Scientist: The target is the ribonuclease VapC: MIILDTNVVSELMKAEPDEQVIAWLGQQPVASLFTTTITQAEIFYGLSLLPEGRRKQALLEAANLMFIEDLADRILSFDASAAMSYSDILGERRRAGKTMSQFNAQIAAIAQSRGAKLATRNVKDFIDSGIDIVDPWRR

The starting minibinder is: SWIWFVREALEVIKNGRPEYIAARIQFDDRNNVVIVEAVVEDSRFRVRIDLNGPRARAEAEVDTDDPDFDVEFGVLAQGRRYVVRVTKDGADVR

Co-folded model of the target and the binder:
């Protein structure tokens, strides 16, 4: 199980995505690729900030189809099990002398509660949190 | 190798006018194939672009009640840009 962070999922919505990221995604079993409702919320909020017009409407439709079709049954919620992991995530960061945003802590907590790896561009935001991290832009 | 895809707002020429449509573009680098799927108003299409051989070839499944359905777009694959045109009768690529 690999959880895709918002920056990885957003790459799938670009006309010219990073080729290393796309190649890495293509090497993973599709059944192993998950995302979160936190990522879903961040993507739709980011699209809501775009100027009104046909491009925004097409992007909203593309995002909707990606979550309901391509990621069907692979969108994890911040549930009670993840809530129990949340304090452990923040505790690990605090012991390392680091802070963590609430959204990142929730994503990391989902990953820990499922024994999943997290794929993200922002390794520094998740290091020392007690989860396994993969950077699709790097090895 | 695994197949990869994007979900984008694809810029097209629809019936002679520029427009954006929601498209899924799948790249199969093992077989040198690109698949474009889109819903355009009440119509839909799936185009398979075969990049093997000296010239690219396109085949389409088109579901439309519009006899004048005409959608043209570009696809970047393997460092080359292809122009695809989809009508009720199928697709062409160059």
């Amino acid at each position: 199980m690999i959880i895709l962070d918002t920056n990885v999922v957003s790459e799938l919505m670009k006309a010219e995505p990073d080729e290393q990221v796309i190649a890495w995604l293509g090497q993973q079993p599709v059944a192993s690729l998950f995302t979160t409702t936190i990522t879903q919320a961040e993507i739709f909020y980011g699209l809501s900030l775009l100027p009104e017009g046909r491009r925004k409407q097409a992007l909203l439709e593309a995002a909707n189809l990606m979550f309901i079709e391509d990621l069907a049954d692979r969108i994890l919620s911040f549930d009670a099990s993840a809530a129990m992991s949340y304090s452990d995530i923040l505790g690990e960061r605090r012991r390392a002398g680091k802070t963590m945003s609430q959204f990142n802590a929730q994503i990391a907590a989902i990953a820990q509660s499922r024994g999943a790896k997290l794929a993200t561009r922002n390794v520094k935001d998740f290091i020392d949190s007690g989860i396994d991290i993969v950077d699709p832009w790097r090895r | 190798s695994w197949i990869w895809f994007v979900r984008e707002a694809l810029e097209v020429i629809k019936n002679g006018r520029p427009e954006y449509i929601a498209a899924r573009i799948q790249f199969d680098d093992r077989n040198n194939v690109v698949i474009v799927e889109a819903v355009v108003e009440d119509s839909r299409f799936r185009v398979r672009i075969d990049l093997n051989g000296p010239r690219a070839r396109a085949e389409a499944e088109v579901d439309t009640d519009d006899p004048d359905f005409d959608v043209e777009f570009g696809v970047l694959a393997q460092g080359r840009r292809y122009v695809v045109r989809v009508t009720k009768d199928g697709a062409d690529v160059r």

All structures and outcomes here are computed, not measured in an experiment.

The first round is V6G. The binder's V6, in strand 1, rests against the target's L12 and P17. If it were adopted, would it be worth keeping?

Colleague: No, predicted binding declines sharply, and the variant can't be placed reliably on the target. Glycine removes the hydrophobic side chain and makes a strand more flexible, and either could be responsible.

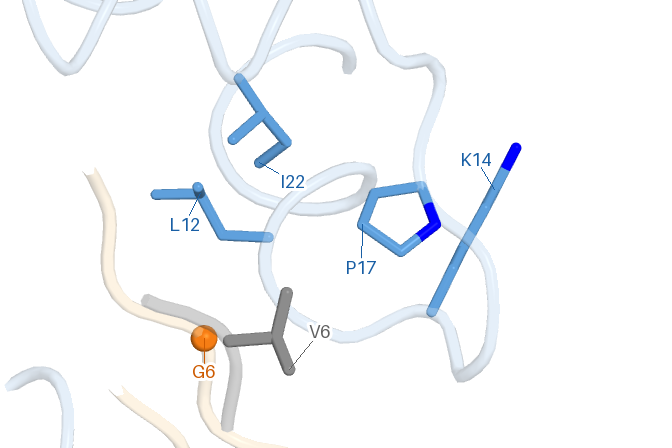
V6G near target L12, K14, P17 and I22, with the old side chain in gray, the new one in orange and target residues in blue. These views use one predicted model apiece and draw its polar contacts as dashes; the description keeps to bonds found in a majority of the models.

Scientist: Back on the starting design, the binder's E19 in strand 3 only grazes the target's R54. Would you keep E19D or drop it?

Colleague: Keep it; predicted binding improves, and this becomes the working design. D19 forms a salt bridge with target R54. The charge is unchanged, so the shorter side chain probably holds its carboxylate in a better position to meet the arginine.

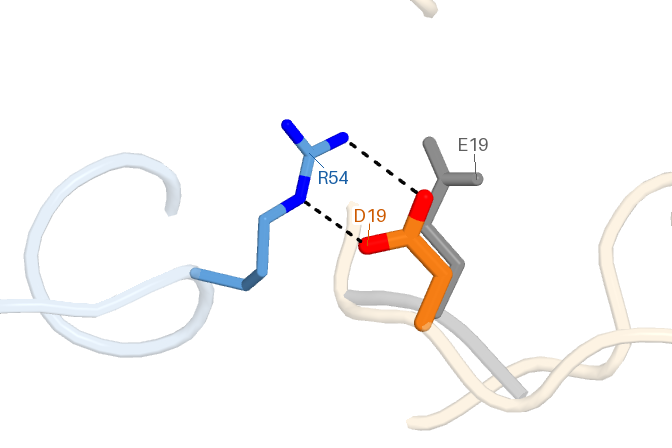
E19D beside target R54.

Scientist: On the same strand, the binder's R24 makes a salt bridge with target D70. Rank R24N against the working design: which binds more strongly?

Colleague: The working design, by a wide predicted margin. N24 hardly reaches target D70, and the binder's V6 loses contact with target L12. Asparagine is short and neutral, so the missing charge pair is the likely cost.

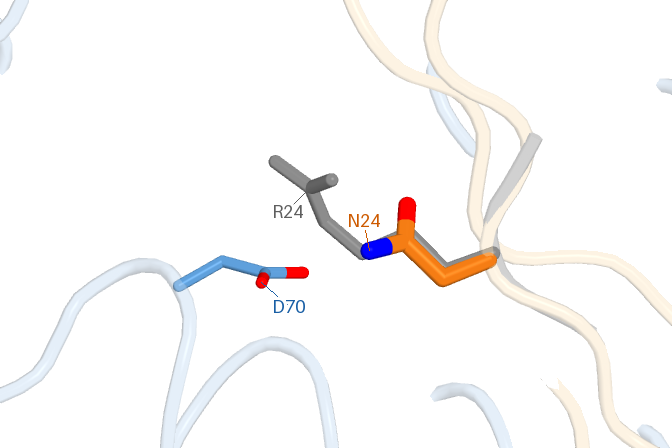
R24N beside target D70.

Scientist: The binder's E8 sits in a loop against target A15. Hypothetically, would E8R make binding worse or better?

Colleague: Neither, in the prediction, so E8 stays. R8 still touches target A15 and adds a hydrogen bond to its backbone, while the binder's R7 packs more closely against target D70. Those additions bring no clear benefit, and the tolerated reversal suggests that charge matters little at position 8.

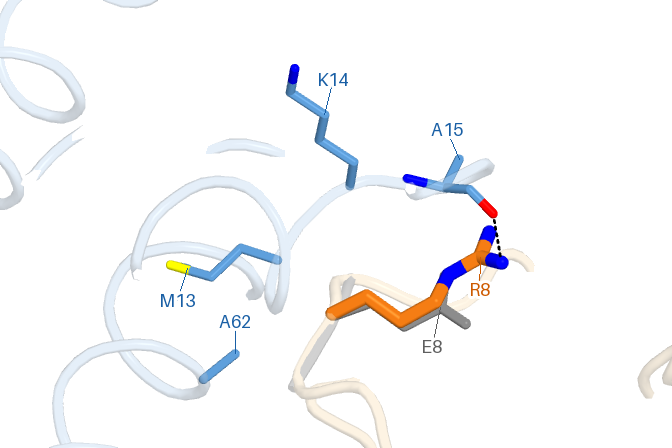
E8R with target M13, K14, A15 and A62.

Scientist: Next door, the binder's R7 makes a backbone-to-backbone hydrogen bond with target L12, lies against target L65 and M66, and forms salt bridges with target E69 and D70. Would R7K be worth adopting?

Colleague: No, modelled binding falls steeply, and no dependable bound arrangement emerges. Lysine keeps the positive charge but lacks arginine's broad, flat guanidinium group, which can engage several acceptors at once. That may be what the two acids require.

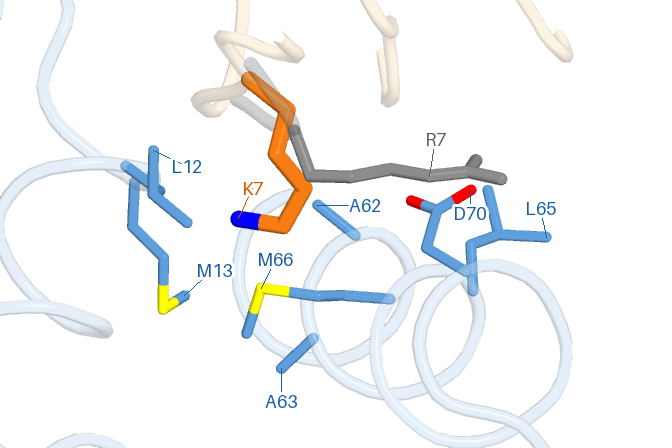
R7K among target L12, M13, A62, L65, M66 and D70.

Scientist: In strand 2, the binder's A9 nestles against A58 and L59 on a target helix. Do you keep A9T or drop it?

Colleague: Drop it; predicted binding suffers badly. The variant's position on the target is uncertain, so there are no new contacts to interpret. My inference is that a methyl group fits against this helix, while the larger, branched threonine crowds it.

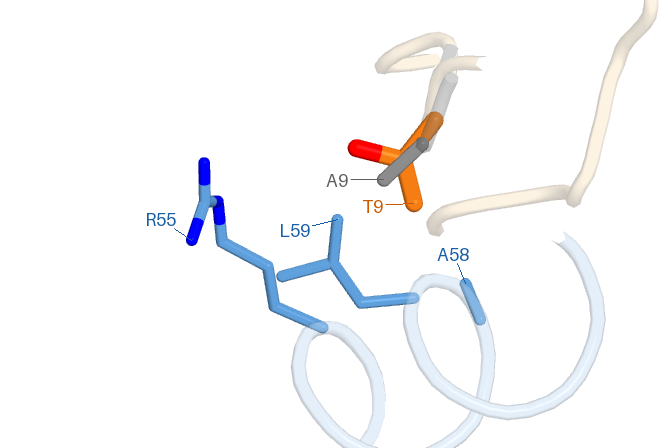
A9T facing target R55, A58 and L59.

Scientist: The binder's I21, in strand 3, just brushes target A58. How does I21V rank against the working design?

Colleague: They look equivalent in the prediction, and I21 is retained. V21 makes the same glancing contact with target A58, so the carbon it gives up probably contributes little to the interface.

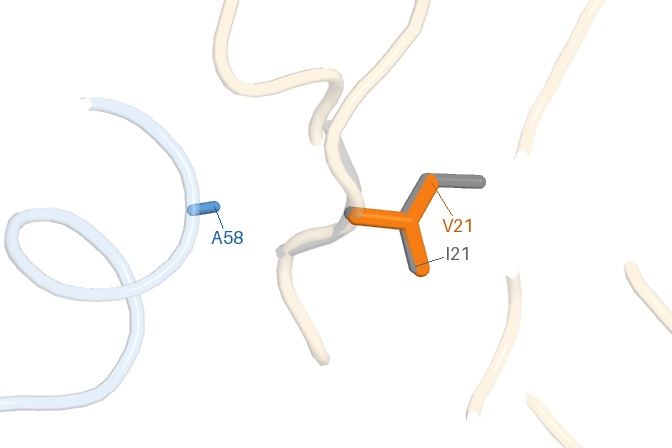
I21V near target A58.

Scientist: Return to the binder's E8, on the loop touching target A15. Would E8P make it a worse binder or a better one?

Colleague: Better, as computed, so P8 joins D19 in the working design. Proline lies against both K14 and A15 of the target. The binder's W4 also gains contact with target L25 and L33, and its R7 packs against target D70. Proline restricts the backbone, so it may hold the loop in a shape that seats its neighbors well.

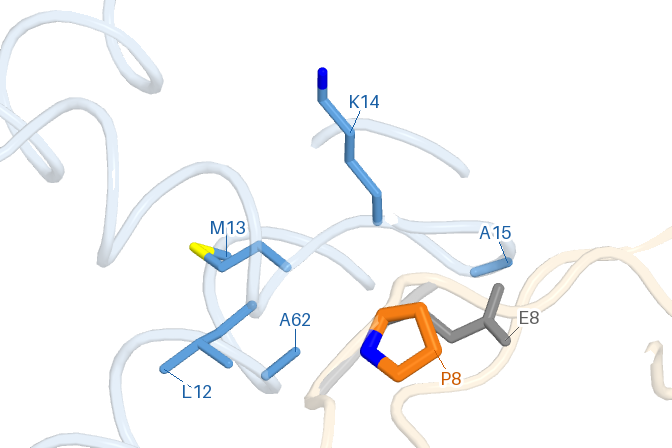
E8P with target L12, M13, K14, A15 and A62.

Scientist: Now A9L, at the binder alanine that meets target A58 and L59. If it were adopted, would it be worth keeping?

Colleague: No, expected binding declines greatly. L9 touches target R55 as well as A58 and L59, and its backbone hydrogen-bonds to that of target M13, but the binder's V6 comes away from target P17. As with threonine, size is the likely trouble: making room for leucine may disturb the fit elsewhere, despite the added contacts.

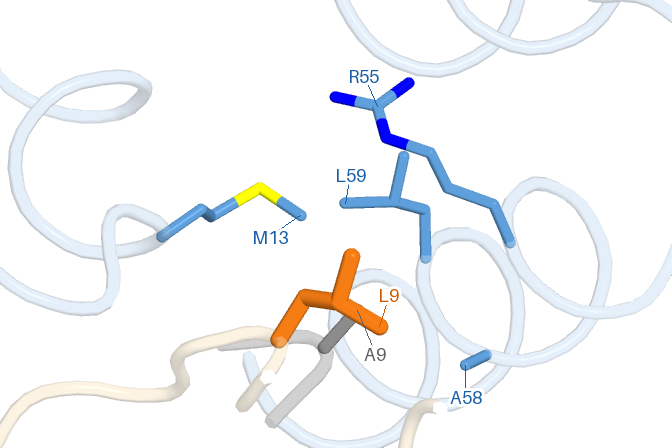
A9L with target M13, R55, A58 and L59.

Scientist: This round combines W4V, V6T and V33I. In strand 1, the binder's W4 touches target L12, L25 and L33, and its V6 touches target L12 and P17. Its V33, in strand 4, has no consistent target contact. Keep or drop?

Colleague: Either way; predicted binding hardly shifts, and the working design stands. V4 sits against target I22 and L25, T6 keeps target L12 but not P17, and I33 stays clear of the interface. This hydrophobic patch seems to accept compact, branched side chains, though gains and losses could be cancelling.

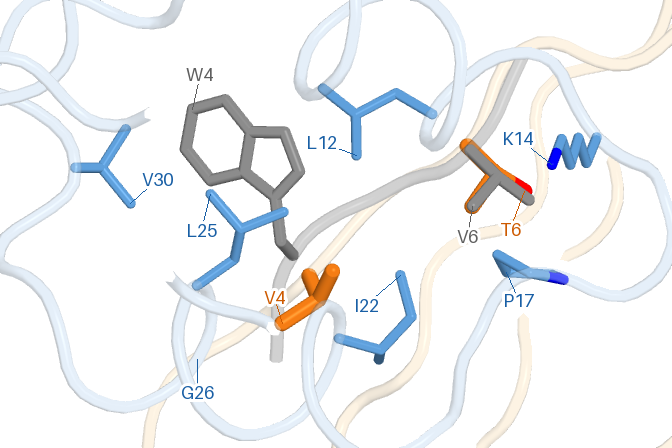
W4V and V6T with target L12, P17, I22 and L25 among the surrounding residues.

Scientist: Next come F5Y, A9S and Y20F. The binder's F5 lies against target D70, and its A9 against target A58 and L59. Its Y20, in strand 3, touches target R54 and R55, with a backbone hydrogen bond to R54. Which is stronger, the variant or the working design?

Colleague: The working design is predicted to bind far more strongly. All three new residues keep their packing partners, and the binder's R7 gains target A62, but F20 lacks the hydrogen bond. That loss might matter, as might placing a serine hydroxyl on a hydrophobic surface. The contacts don't readily explain so large a drop, and no single substitution can be blamed.

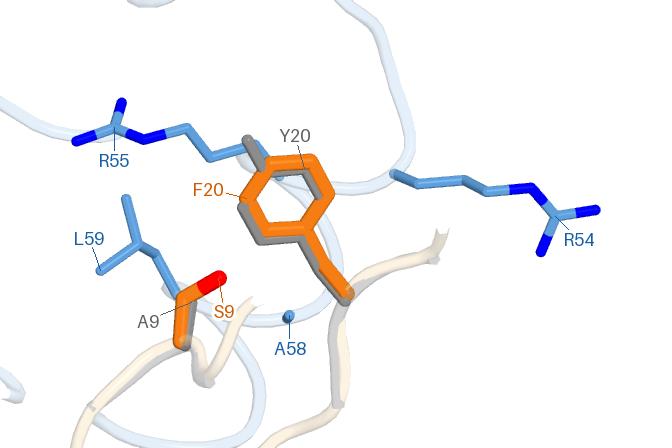
A9S and Y20F along target R54, R55, A58 and L59.

Scientist: Consider F5M, P8L and A22Y together. The binder's F5 meets target D70, its P8 meets target K14 and A15, and its A22, in strand 3, meets target E61 and A62. Worse or better?

Colleague: Much worse, in the model, and the binder shifts on the target. M5 only skims target L12 and D70, L8 keeps just target A15, and Y22 extends to target L65. The binder's W4 loses target L25 and L33, and its R24 loses the salt bridge to target D70. Tyrosine's bulk may pry the binder off the helix, or losing proline may loosen the loop; this round can't separate the two.

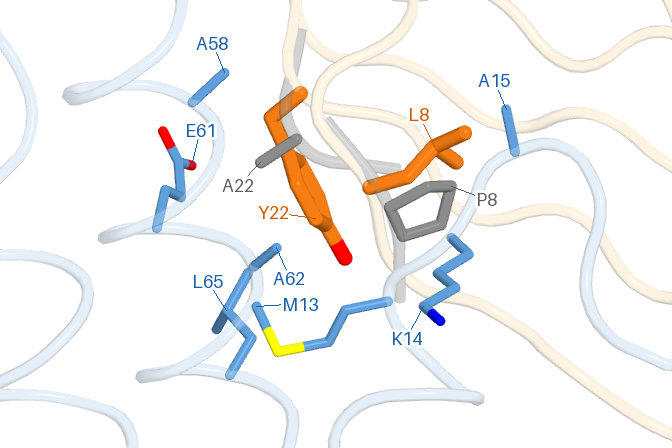
P8L and A22Y with target K14, A15, E61, A62 and L65 among the surrounding residues.

Scientist: Over in strand 7, the binder's L76 leans on target E16. Would L76A be worth keeping?

Colleague: Not especially; computed binding barely changes, so L76 remains. A76 still touches target E16, while the binder's R7 trades packing against target D70 for target A62. Leucine's extra bulk apparently adds little beside a charged loop residue.

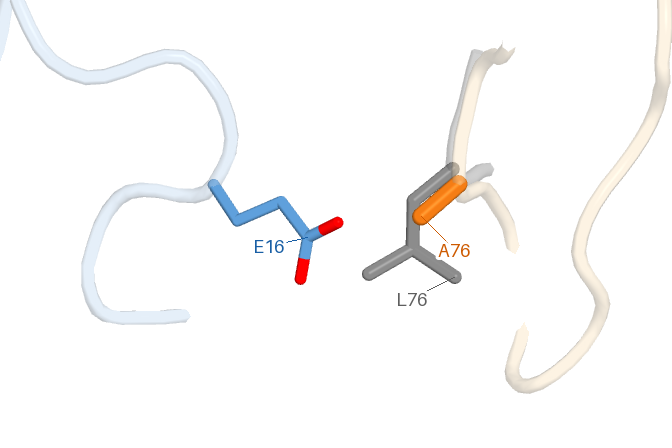
L76A beside target E16.

Scientist: The binder's I3, in strand 1, makes no lasting contact with the target. Would you keep I3L or drop it?

Colleague: Either way; predicted binding is about the same, and it isn't carried forward. L3 only grazes target V30. Exchanging similar hydrophobic residues at the rim probably leaves the interface much as it is.

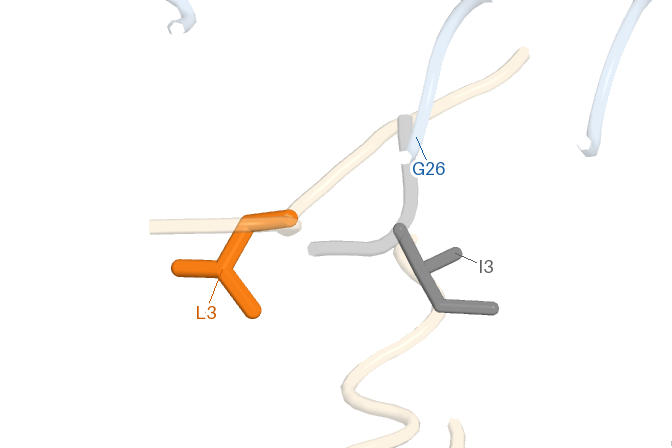
I3L near target G26.

Scientist: Now S1Q, W4V and P8V. The binder's terminal S1 brushes target G26, its W4 touches target L12, L25 and L33, and its P8 touches target K14 and A15. How does that set rank against the working design?

Colleague: Far below it in predicted binding, with no trustworthy placement on the target. W4V is tolerated alongside V6T and V33I, so suspicion leans toward the loop valine, the terminal glutamine or the combination. Valine might bend the loop differently from proline, but that is conjecture.

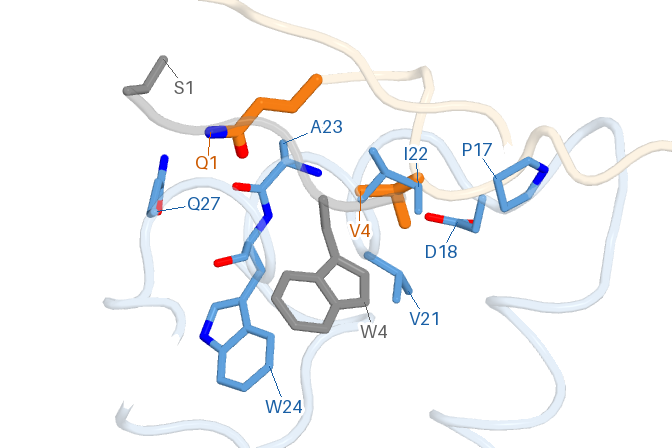
W4V and S1Q, with the variant laid onto the earlier design's pose, near target P17, V21, I22, A23, W24 and Q27.

Scientist: Take D19E, I21R and L76A. The binder's D19 forms the salt bridge to target R54, its I21 skims target A58, and its L76 touches target E16. Would these make binding worse or better?

Colleague: Far worse, by prediction. The binder's E19 has no stable target contact, and its R21 brings a positive charge close to target R54. Its Y20 stops packing against that arginine, though its A76 keeps target E16 and its R7 gains target A62. Since L76A alone changes little, the likely cause lies around target R54, where an attraction gives way to a repulsion.

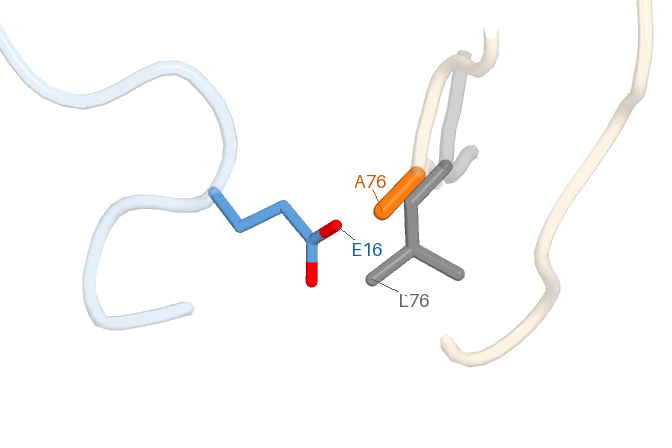
L76A, one of this round's substitutions, beside target E16.

Scientist: Here is R7K again, now with P8 beside it. The binder's R7 has its backbone bond to target L12, packs against target L65, M66 and D70, and pairs with target E69 and D70. Is lysine worth adopting in this setting?

Colleague: No, predicted binding again falls a long way. This time there is a bound arrangement to inspect: K7 keeps the backbone bond, the packing and the salt bridge to target D70, but loses the one to target E69. That supports the idea that arginine's reach and shape let it serve both acids.

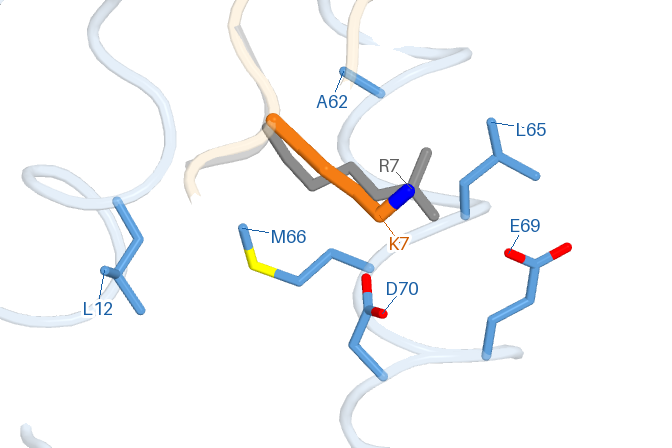
R7K with target L12, A62, L65, M66, E69 and D70.

Scientist: What about W4V, E11P and D29L? The binder's W4 lies against target L12, L25 and L33, while its E11 in strand 2 and its D29 in a loop have no regular target partners. Keep or drop?

Colleague: Keep it; predicted binding improves, and all three enter the working design. V4 meets target I22 and L25, L29 also meets target I22, and P11 lightly touches target A15. The binder's L76 gains target E19, its Q78 forms a backbone hydrogen bond to that same residue, and its R7 gains target A62. Meanwhile, its F5 leaves target D70 and its V6 leaves target P17. Valine and leucine may together cover the hydrophobic patch around target I22 better, but the credit belongs to the set.

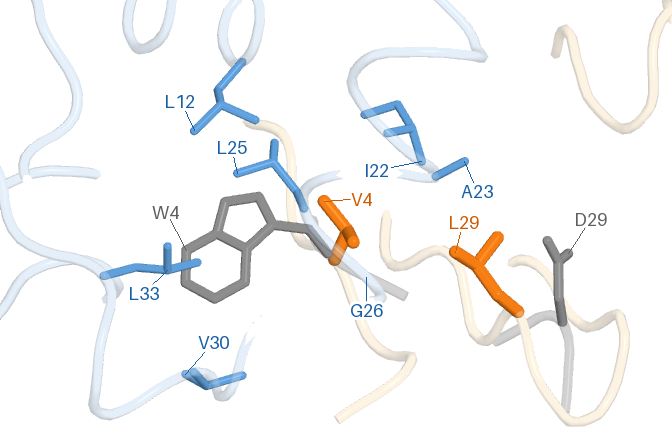
W4V and D29L with target L12, I22, L25 and L33 among the surrounding residues.

Scientist: Which design comes out best overall?

Colleague: The one carrying W4V, P8 from E8P, E11P, E19D and D29L. It is predicted to bind far better than the start, and its interface is modelled with confidence. Its sequence is: SWIVFVRPALPVIKNGRPDYIAARIQFDLRNNVVIVEAVVEDSRFRVRIDLNGPRARAEAEVDTDDPDFDVEFGVLAQGRRYVVRVTKDGADVR

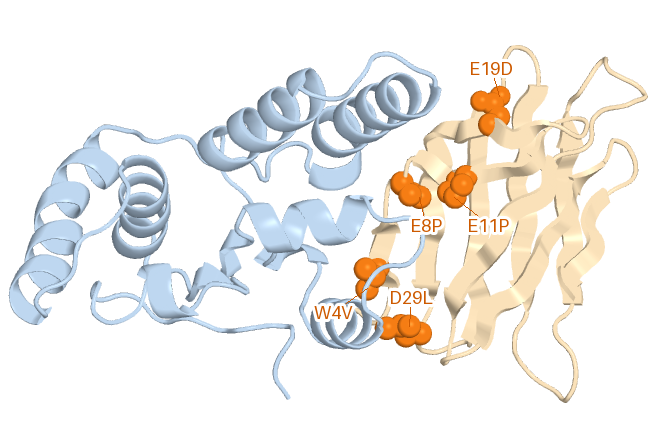
The whole final complex, with the target in pale blue, the binder in pale orange and the side chains that differ from the start as orange spheres.

Scientist: So what does this target want from a binder?

Colleague: The predictions favor precisely placed charges: arginine at binder position 7 for target E69 and D70, arginine at 24 for target D70, and aspartate at 19 for target R54. They also favor proline at 8 against target K14 and A15, and a small alanine at 9 against target A58 and L59. Binder position 6 appears to need a side chain such as valine to cover target L12.

With less certainty, because the evidence comes from combined substitutions, they favor hydrophobic residues at binder positions 4 and 29 around target I22, and keeping the binder's Y20 and A22 against the target helix. Binder positions 3, 21 and 76 look tolerant of modest hydrophobic swaps.

They disfavor glycine at binder position 6, lysine at 7, larger residues at 9, a short neutral residue at 24, and probably a positive charge near target R54.